The target was a PaaX-like C-terminal domain-containing protein from the Patescibacteria group.

Target sequence: MKLLKKKLLFCLDLGVEPEYQSYEFLYLRLSEYEPGSVRDAAVRLEKAGLIDKIVRNNQSYFRLTGLGREQLAKKAGLWDRIWRLVIVNDSQGQSRMLSSGLRSLGYKRVTRGVYVTPFKVSEQTKQLFLDHKWQNMAQIIESRRLIMSDDQQWARRLWGLEIQAQKYADFVNFSERLLKMGRKNFSLLKQSKGGFKTALDKYFSLIVSDPGLPRKLLPPDWQAEEAKELFNRLMVLAKTAGI

Starting minibinder sequence: SQEEEEDMEMMRGLMKILRKLMERLRENPDDEFARRKAKTVIVVALENAEEMGDEEKIAELEAIKAEVQ

Predicted starting complex, target first:
């Protein structure tokens, strides 16, 4: 899923009250994007069934559907201990489109022409290749075993999980301090529109860079759930402060 | 007293949001949006009420928390 669409779904999940949110709500929180791009993303997400639209007084309002919430909460289930490898012979110069398609399915590039994922996406990968007529350029291999490293070490290296875990820890510390400050000085909080935008941008960076790997592949100090809970509390404070 | 005014303003805003969510939830007990958001607002509101020492508000919020469960 493209970055803007992912951020838009998250913006709708941030809504405390009301459930349906306007384009103005989205533009304010996605201000680094052109309004036209935000509108196009909303249209595409609605077509995909991930958000709903209602129209009131000739204005559009949006909320997450159940499918949209599932997309945001998407966790890899129990890992089946299978690595899926794609080996590509890209003599035709298709690598940008193929790489983009594989990345959207959760593959990580190991090296040129070699991609890997722990996700159960072999059928979706096959369909991607059939849809683009790439079946003669690529092979999908399932393997249960690594020889030169264990699964956790390989995942850590490929997805930079130690760096990501540190980013979560830093955000948790930042969010705890901001929450404490906001409770002690509500007037200052109300004037801190930039501080909440900074928190939103930091959290967006985290969710974008989080690969969503199965728990067995994650480091033990993975604070994604704690970061999410603290961020939800920050958004309640932002709502009360009129931000 | 400025601190007290700020605490009361924050509590008023939190309770306004919570009331709207609870109206939704009472009308439709299967409203997962209202239930989920009400739980988060209750956490924040209880922290504020405890800091204020507002025992009546704490009791009110604990009752609402029990209803949402």
């Amino acid at each position: 899923m493209k970055l803007l669409k992912k951020k838009l779904l998250f913006c709708l999940d941030l809504g405390v009250e009301p459930e349906y949110q306007s384009y103005e709500f989205l533009y304010l929180r996605l201000s680094e994007y052109e309004p036209g791009s935000v509108r196009d993303a909303a249209v595409r997400l609605e077509k995909a069934g991930l958000i709903d639209k209602i129209v009131r007084n000739n204005q559009s309002y949006f909320r997450l559907t159940g499918l949209g919430r599932e997309q945001l909460a998407k966790k890899a289930g129990l890992w089946d201990r299978i690595w899926r490898l794609v080996i590509v012979n890209d003599s035709q110069g298709q690598s940008r489109m193929l790489s983009s398609g594989l990345r959207s399915l959760g593959y990580k590039r190991v090296t040129r022409g070699v991609y890997v994922t722990p996700f159960k996406v072999s059928e979706q990968t096959k369909q991607l290749f059939l849809d683009h007529k790439w079946q003669n350029m690529a092979q999908i291999i399932e393997s249960r075993r690594l020889i030169m490293s264990d699964d956790q070490q390989w995942a850590r290296r490929l997805w930079g999980l130690e760096i990501q875990a540190q980013k979560y820890a830093d955000f948790v510390n930042f969010s705890e301090r901001l929450l404490k400050m906001g409770r002690k000085n509500f007037s200052l909080l109300k004037q801190s529109k930039g501080g909440f935008k900074t928190a939103l941008d930091k959290y967006f960076s985290l969710i974008v860079s989080d690969p969503g790997l199965p728990r067995k592949l994650l480091p033990p100090d993975w604070q994604a759930e704690e970061a999410k809970e603290l961020f939800n509390r920050l958004m309640v404070l932002a709502k009360t402060a009129g931000i | 007293s400025q601190e007290e005014e700020e605490d009361m303003e924050m509590m008023r805003g939190l309770m306004k949001i919570l009331r709207k969510l609870m109206e939704r939830l009472r009308e439709n007990p299967d409203d997962e949006f209202a239930r989920r958001k009400a739980k988060t607002v209750i956490v924040v509101a209880l922290e504020n009420a405890e800091e204020m020492g507002d025992e009546e508000k704490i009791a009110e919020l604990e009752a609402i928390k029990a209803e949402v469960q």

All structures and binding outcomes described here were predicted by a model, and none was measured.

The first mutant of the starting design, which served as the initial reference, was E9V+L21Y. In the binder's first helix, E9 had rested against target F186 and formed a salt bridge with target K190, while L21 had lain against target E17. By the model's reckoning, the mutant was a weaker binder than the reference, and it was dropped. It could not be placed reliably on the target. Valine cannot form the salt bridge, which may have mattered, but the bulkier tyrosine could also have been responsible.

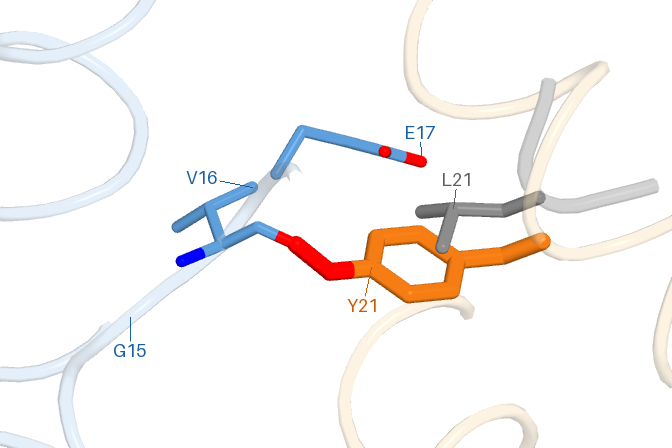
L21Y near target G15, V16 and E17, with the old side chain in gray, the new one in orange and target residues in blue. Dashes in these pictures mark polar contacts in a single prediction; some don't hold up in repeat predictions, and the text doesn't count them.

E6D+M10L also altered the first helix. Binder E6 had hydrogen-bonded to the backbone of target F186 and S187 and to the S187 side chain, and binder M10 had touched only F186. The mutant was predicted to perform better against the target and became the reference. D6 kept those hydrogen bonds, while L10 nestled among target R183, F186, L237 and T240. Binder Q2 gained a hydrogen bond to target S187, and binder V44 lost touch with target L237. The branched leucine probably filled this largely nonpolar patch better, although the shorter aspartate may have contributed too.

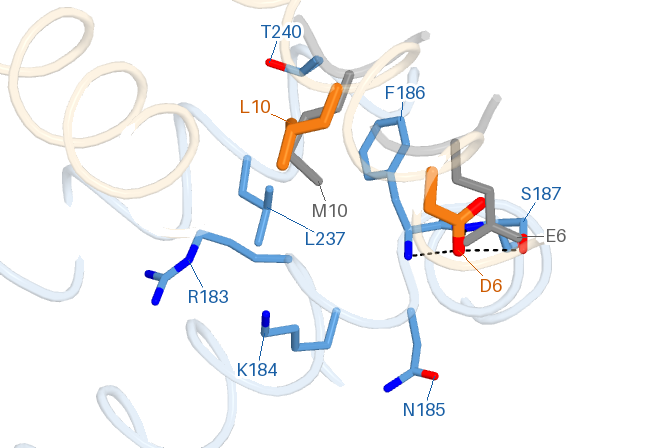
E6D and M10L with target R183 through S187, L237 and T240.

F33R+E47Q changed the second helix, where F33 had leaned on target G15, V16 and E19, and E47 had formed salt bridges with target R183 and R233. Predicted affinity stood far below that of the reference, and the pair was discarded. R33 paired with target D13 but sat near the like charge of target R69, and binder R36 lost its own bridge to D13. Q47 lay against target R183 and hydrogen-bonded to it. Lost ion pairs and repulsion were plausible costs, but neither substitution could be singled out.

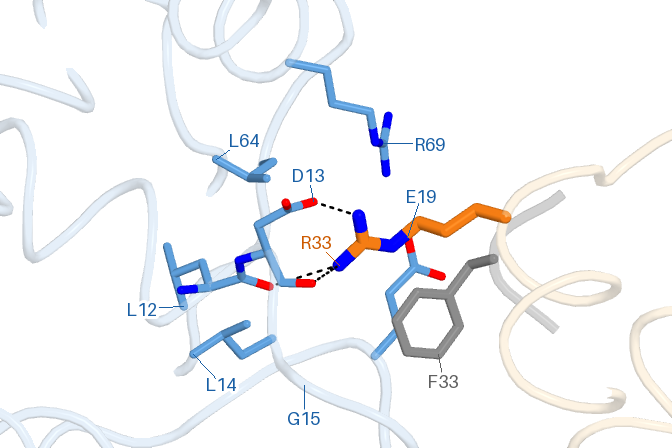
F33R with target D13, G15, E19, R69 and nearby residues.

In D6E+T40S+V41Y, the old D6 had hydrogen-bonded to target F186 and S187. On the second helix, T40 had touched target N232, R233 and V236, and binder V41 had shared V236. With the reference as the baseline, the substitutions lowered modelled affinity and were not kept. E6 retained the hydrogen bonds, S40 only grazed V236, and Y41 found no further partner despite its size. Binder Q2 lost its bond to S187, and binder K37 no longer rested on target G15. Removing threonine's methyl group may have loosened the fit against the target helix.

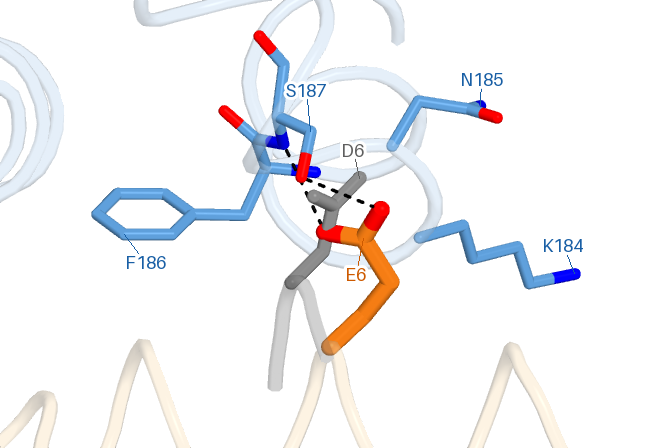
D6E beside target K184, N185, F186 and S187.

Next came E3Y+F33Y+R36E. Binder E3, early in the first helix, had brushed target K184, F33 had covered target G15, V16 and E19, and binder R36 had paired with target D13. Predicted binding went down sharply, so the reference stayed. Y3 rested on K184, and Y33 touched target E19 and R69 and hydrogen-bonded to the G15 backbone, but E36 had no lasting partner. Binder K37 traded its bond to G15 for a salt bridge with D13, and binder L21 left target E17. Reversing a charge beside the acidic D13 was a likely contributor.

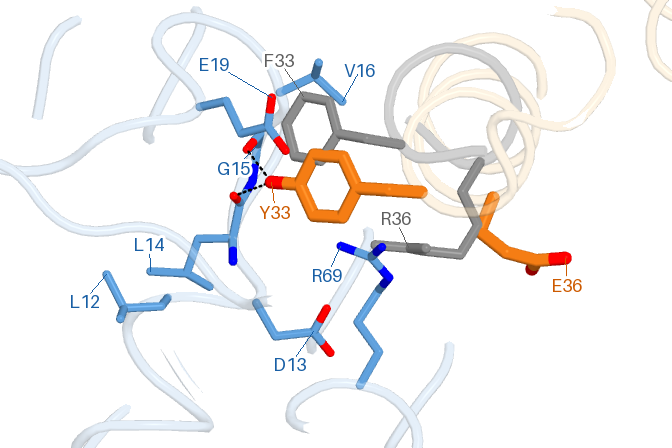
F33Y and R36E with target D13, G15, V16, E19 and R69.

F33R+E51D+E56A again replaced the phenylalanine lying on target G15, V16 and E19. Binder E51, late in the second helix, had only skimmed target K184, and E56 in the third helix had made no consistent contact. By the model's reckoning, this was a stronger binder, and it became the reference. R33 now hydrogen-bonded to the G15 backbone and lay against E19, leaving binder R36 paired with target D13. D51 formed a salt bridge with target R183, and binder R24 gained one with target E17, though binder K37 stopped resting on G15. The added polar contacts probably helped. Arginine sat differently here than in F33R+E47Q, suggesting that its value depended on the accompanying substitutions.

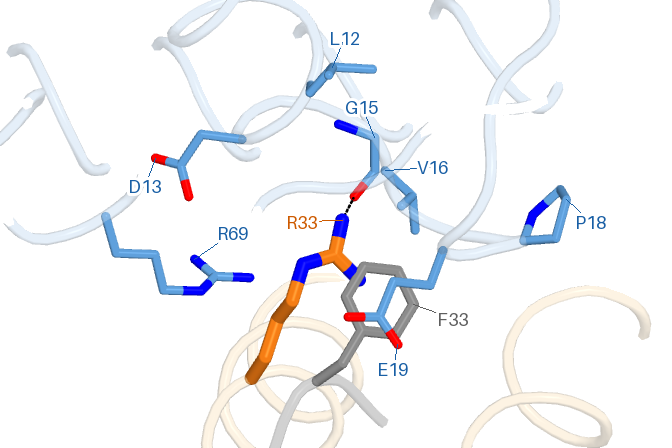
F33R with target D13, G15, V16, P18, E19 and R69.

Q2E+E9Y+V43L spanned the first two helices. Binder Q2 had lightly touched target S187, E9 had engaged target F186 and K190, and V43 had leaned on target R233. The mutant was predicted to perform far worse than the reference and was set aside. No dependable bound structure emerged. As in E9V+L21Y, the acid that paired with K190 was gone, a possible shared cause that neither mutant isolated.

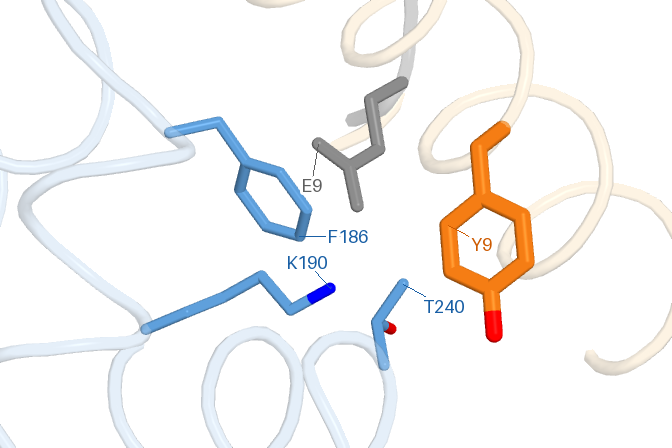
E9Y with target F186, K190 and T240.

M8R+E47Q replaced a first-helix methionine that had no regular target contact, along with the glutamate bridging target R183 and R233. Computed affinity stood below that of the reference, which was retained. R8 found no partner either, and Q47 lay against R183 with a hydrogen bond. Farther away, binder R33 left target E19 to pair with target D13, and binder L21 lost target E17. The cost could have come from the missing salt bridges, these shifts or an indirect effect of R8.

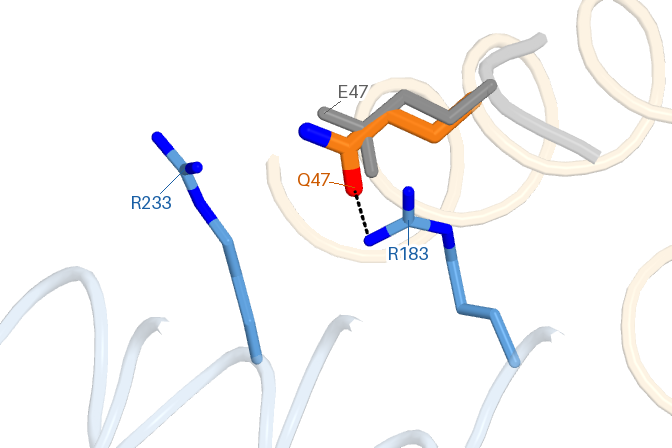
E47Q beside target R183 and R233.

In R33Q+T40D, the binder's arginine had held the backbone of target G15 and touched target E19, and its threonine had sat against target N232, R233 and V236. Relative to the reference, the pair lowered predicted affinity and was not carried forward. Q33 touched only target P18, and D40 hardly reached N232 and V236. Binder L21 lost target E17, and binder R24 lost its bridge to E19. A charged aspartate probably suited the surface around V236 poorly, while glutamine may have held the target loop less well.

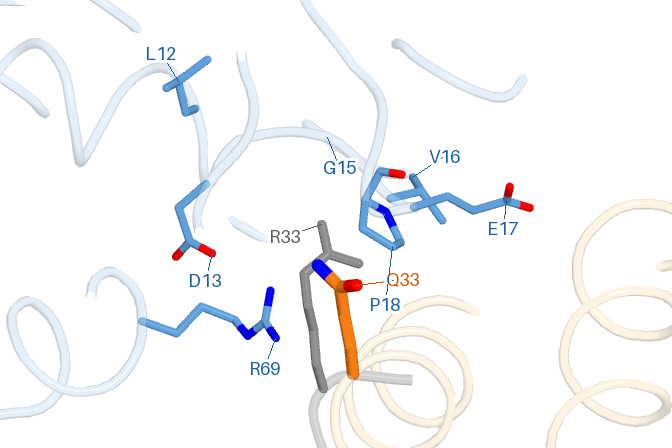
R33Q with target G15, V16, E17, P18 and nearby residues.

L21M+E47G+D51N changed the leucine on target E17 and two binder acids: E47, paired with target R183 and R233, and D51, paired with R183. Modelled binding went down steeply, and the mutant was rejected. Its position on the target was too uncertain for contacts to be read. Removing both acids presumably left R183 without a countercharge, and glycine may also have destabilized the second helix.

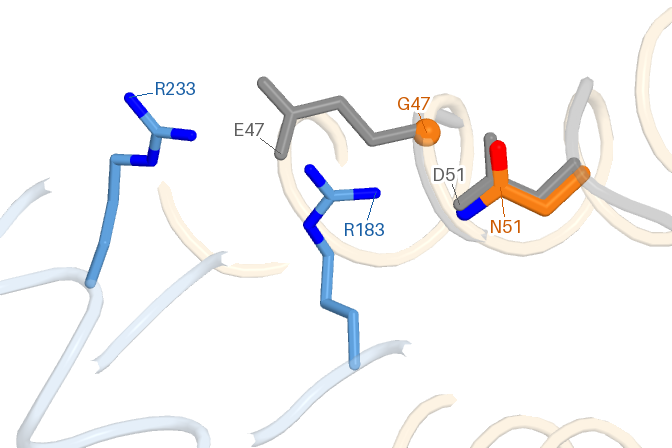
D51N and E47G laid onto the reference's pose, with target R183 and R233.

R24K+T40L followed. Binder R24, in the first helix, had formed salt bridges with target E17 and E19, and T40 had contacted target N232, R233 and V236. By the model's reckoning, the mutant was a much weaker binder than the reference, and it was dropped. L40 kept the same neighbours, but K24 made no persistent contact. Binder L21 lost E17 and binder R33 left target G15 and E19 for D13, although binder K37 gained a bond to the E17 backbone. Lysine apparently could not replace arginine's longer reach and broad charged head, though an effect of the larger L40 was not excluded.

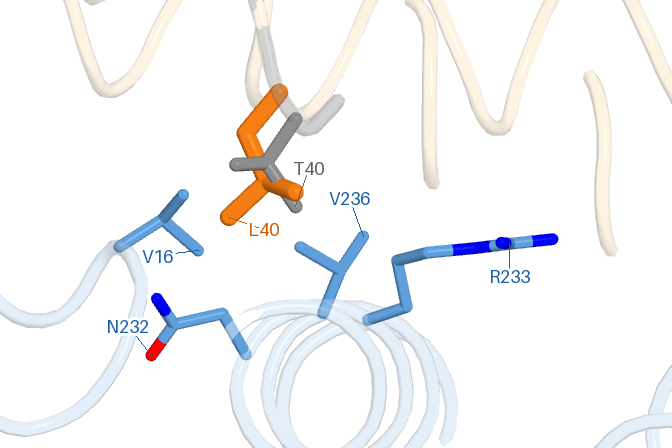
T40L among target V16, N232, R233 and V236.

In L21H+N48D, binder L21 had rested on target E17, while N48 in the second helix had lacked a stable partner. Against the target, the mutant was expected to perform far worse than the reference, and it was not kept. The model found no convincing placement, so contacts offered no explanation. A polar histidine may have been a poor match for the nonpolar stem of E17.

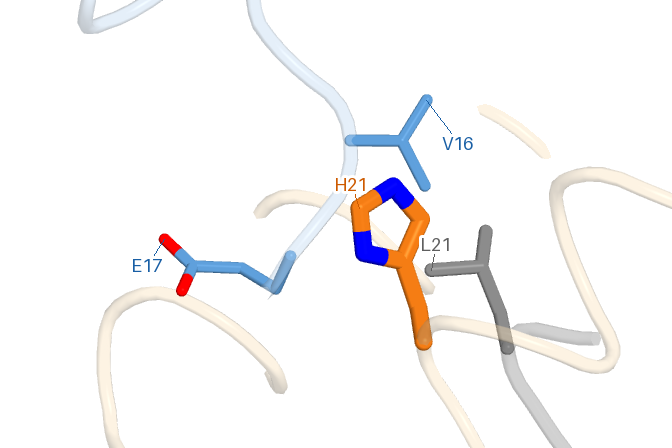
L21H next to target V16 and E17.

L10H+R33D replaced the leucine seated among target R183, F186, L237 and T240 and the arginine contacting target G15 and E19. Predicted affinity stood far below that of the reference, which remained in place. No trustworthy complex was obtained. Either substitution could have hurt, since histidine brought a polar ring to a mostly nonpolar patch and aspartate brought negative charge toward target D13 and E19.

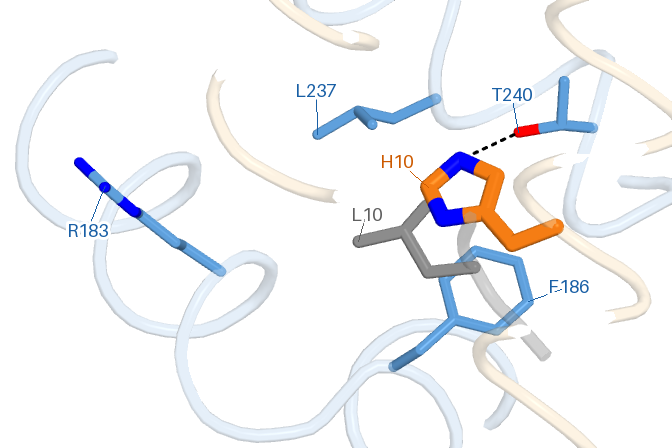
L10H among target R183, F186, L237 and T240.

D7G+E47Q removed two binder acids. D7 in the first helix had made only glancing contact with target R183, while E47 had bridged target R183 and R233. With the reference as the baseline, the pair greatly raised predicted affinity, and the mutant became the new reference. G7 had no sustained contact, and Q47 again lay against R183 and hydrogen-bonded to it. These contacts did not explain the gain. Because E47Q had also appeared in two mutants predicted to be weaker, D7G or the combination may have been responsible, but neither substitution was tested alone.

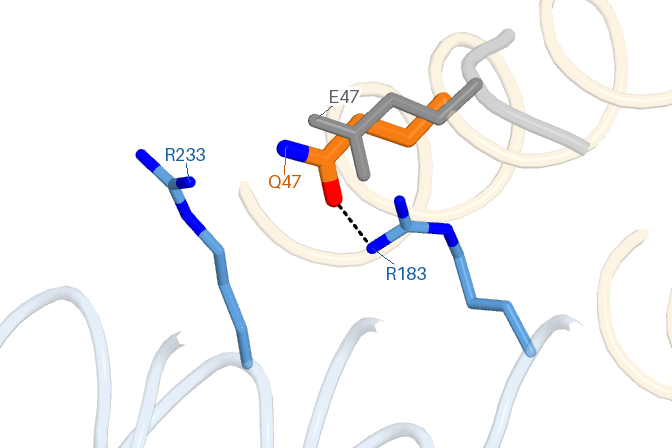
E47Q with target R183 and R233.

In E3Q+V41M, binder E3 had just reached target K184, and binder V41 had sat on target V236. Computed binding went down by a wide margin, and the reference was kept. The model could not settle on a bound arrangement. Together with the earlier mutant containing V41Y, this hinted that position 41 had little use for a larger side chain, although both mutants carried other substitutions.

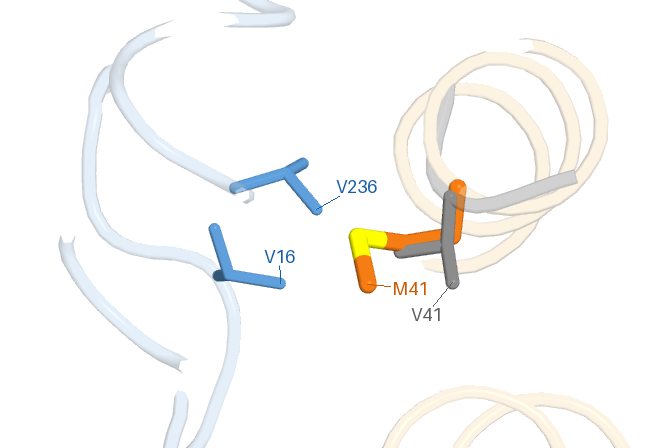
V41M laid onto the reference's pose, with target V16 and V236.

D6V+L21A+T40Y affected three contact sites. Binder D6 had lain along target N185 to S187 and hydrogen-bonded to F186 and S187, L21 had touched target E17, and T40 had met target N232, R233 and V236. By the model's reckoning, this was a far weaker binder than the reference, and it was discarded. Without a reliable structure, the reasons remained conjecture: valine's side chain could not accept the hydrogen bonds, alanine offered less surface, and tyrosine may have crowded the target helix.

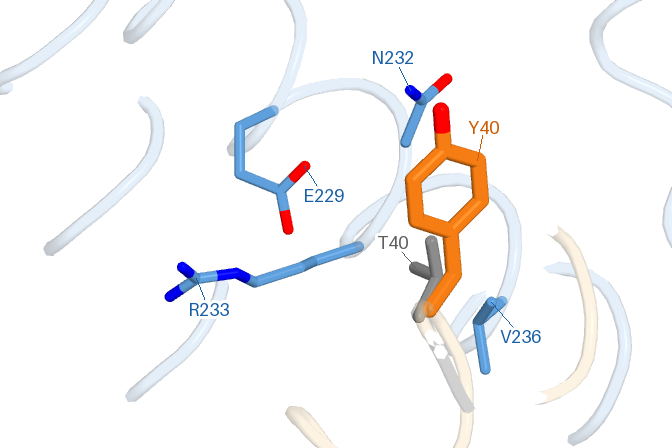
T40Y laid onto the reference's pose, with target E229, N232, R233 and V236.

The best design overall was the reference established by D7G+E47Q, which carried E6D+D7G+M10L+F33R+E47Q+E51D+E56A relative to the start. It was predicted to bind far better than the starting design, and its interface was modelled with confidence.

Final sequence: SQEEEDGMELMRGLMKILRKLMERLRENPDDERARRKAKTVIVVALQNAEDMGDEAKIAELEAIKAEVQ

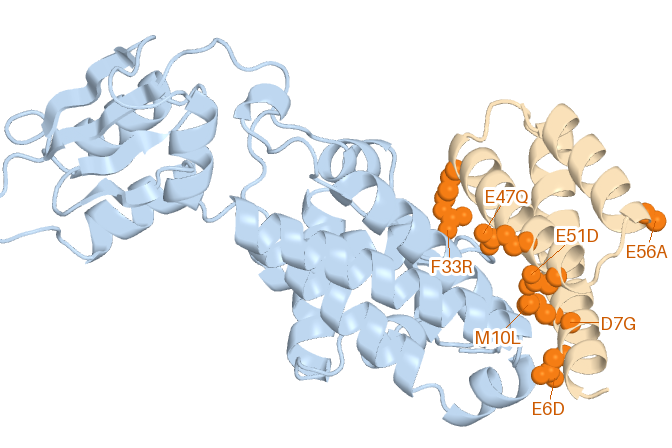
The final complex, with the target in pale blue, the binder in pale orange and side chains that differ from the start as orange spheres.

On the binder's first helix, the predictions favored an acid at position 6 to hydrogen-bond with target F186 and S187, and glutamate at 9 to pair with target K190. Aspartate at 6 did well alongside leucine at 10, which filled the patch around target F186, L237 and T240, with binder L14 and I17 extending the nonpolar contact over T240. On the second helix, compact T40, V41, V43 and V44 suited the target surface around R233 and V236. Target R183 was best met by binder Q47 and D51, though the glutamine was favored only together with G7.

Around target D13 to E19, the predictions favored leucine at binder position 21 and a basic cluster: R24 for target E17 and E19, R36 for target D13, and R33 and K37 for the target backbone. Changes to avoid, on the evidence of mutants that always combined several substitutions, were acids at binder positions 33 or 36, lysine at 24, histidine at 10, loss of the acids at 6, 9 or 51, replacement of L21 or T40, and larger side chains at 41 or 43.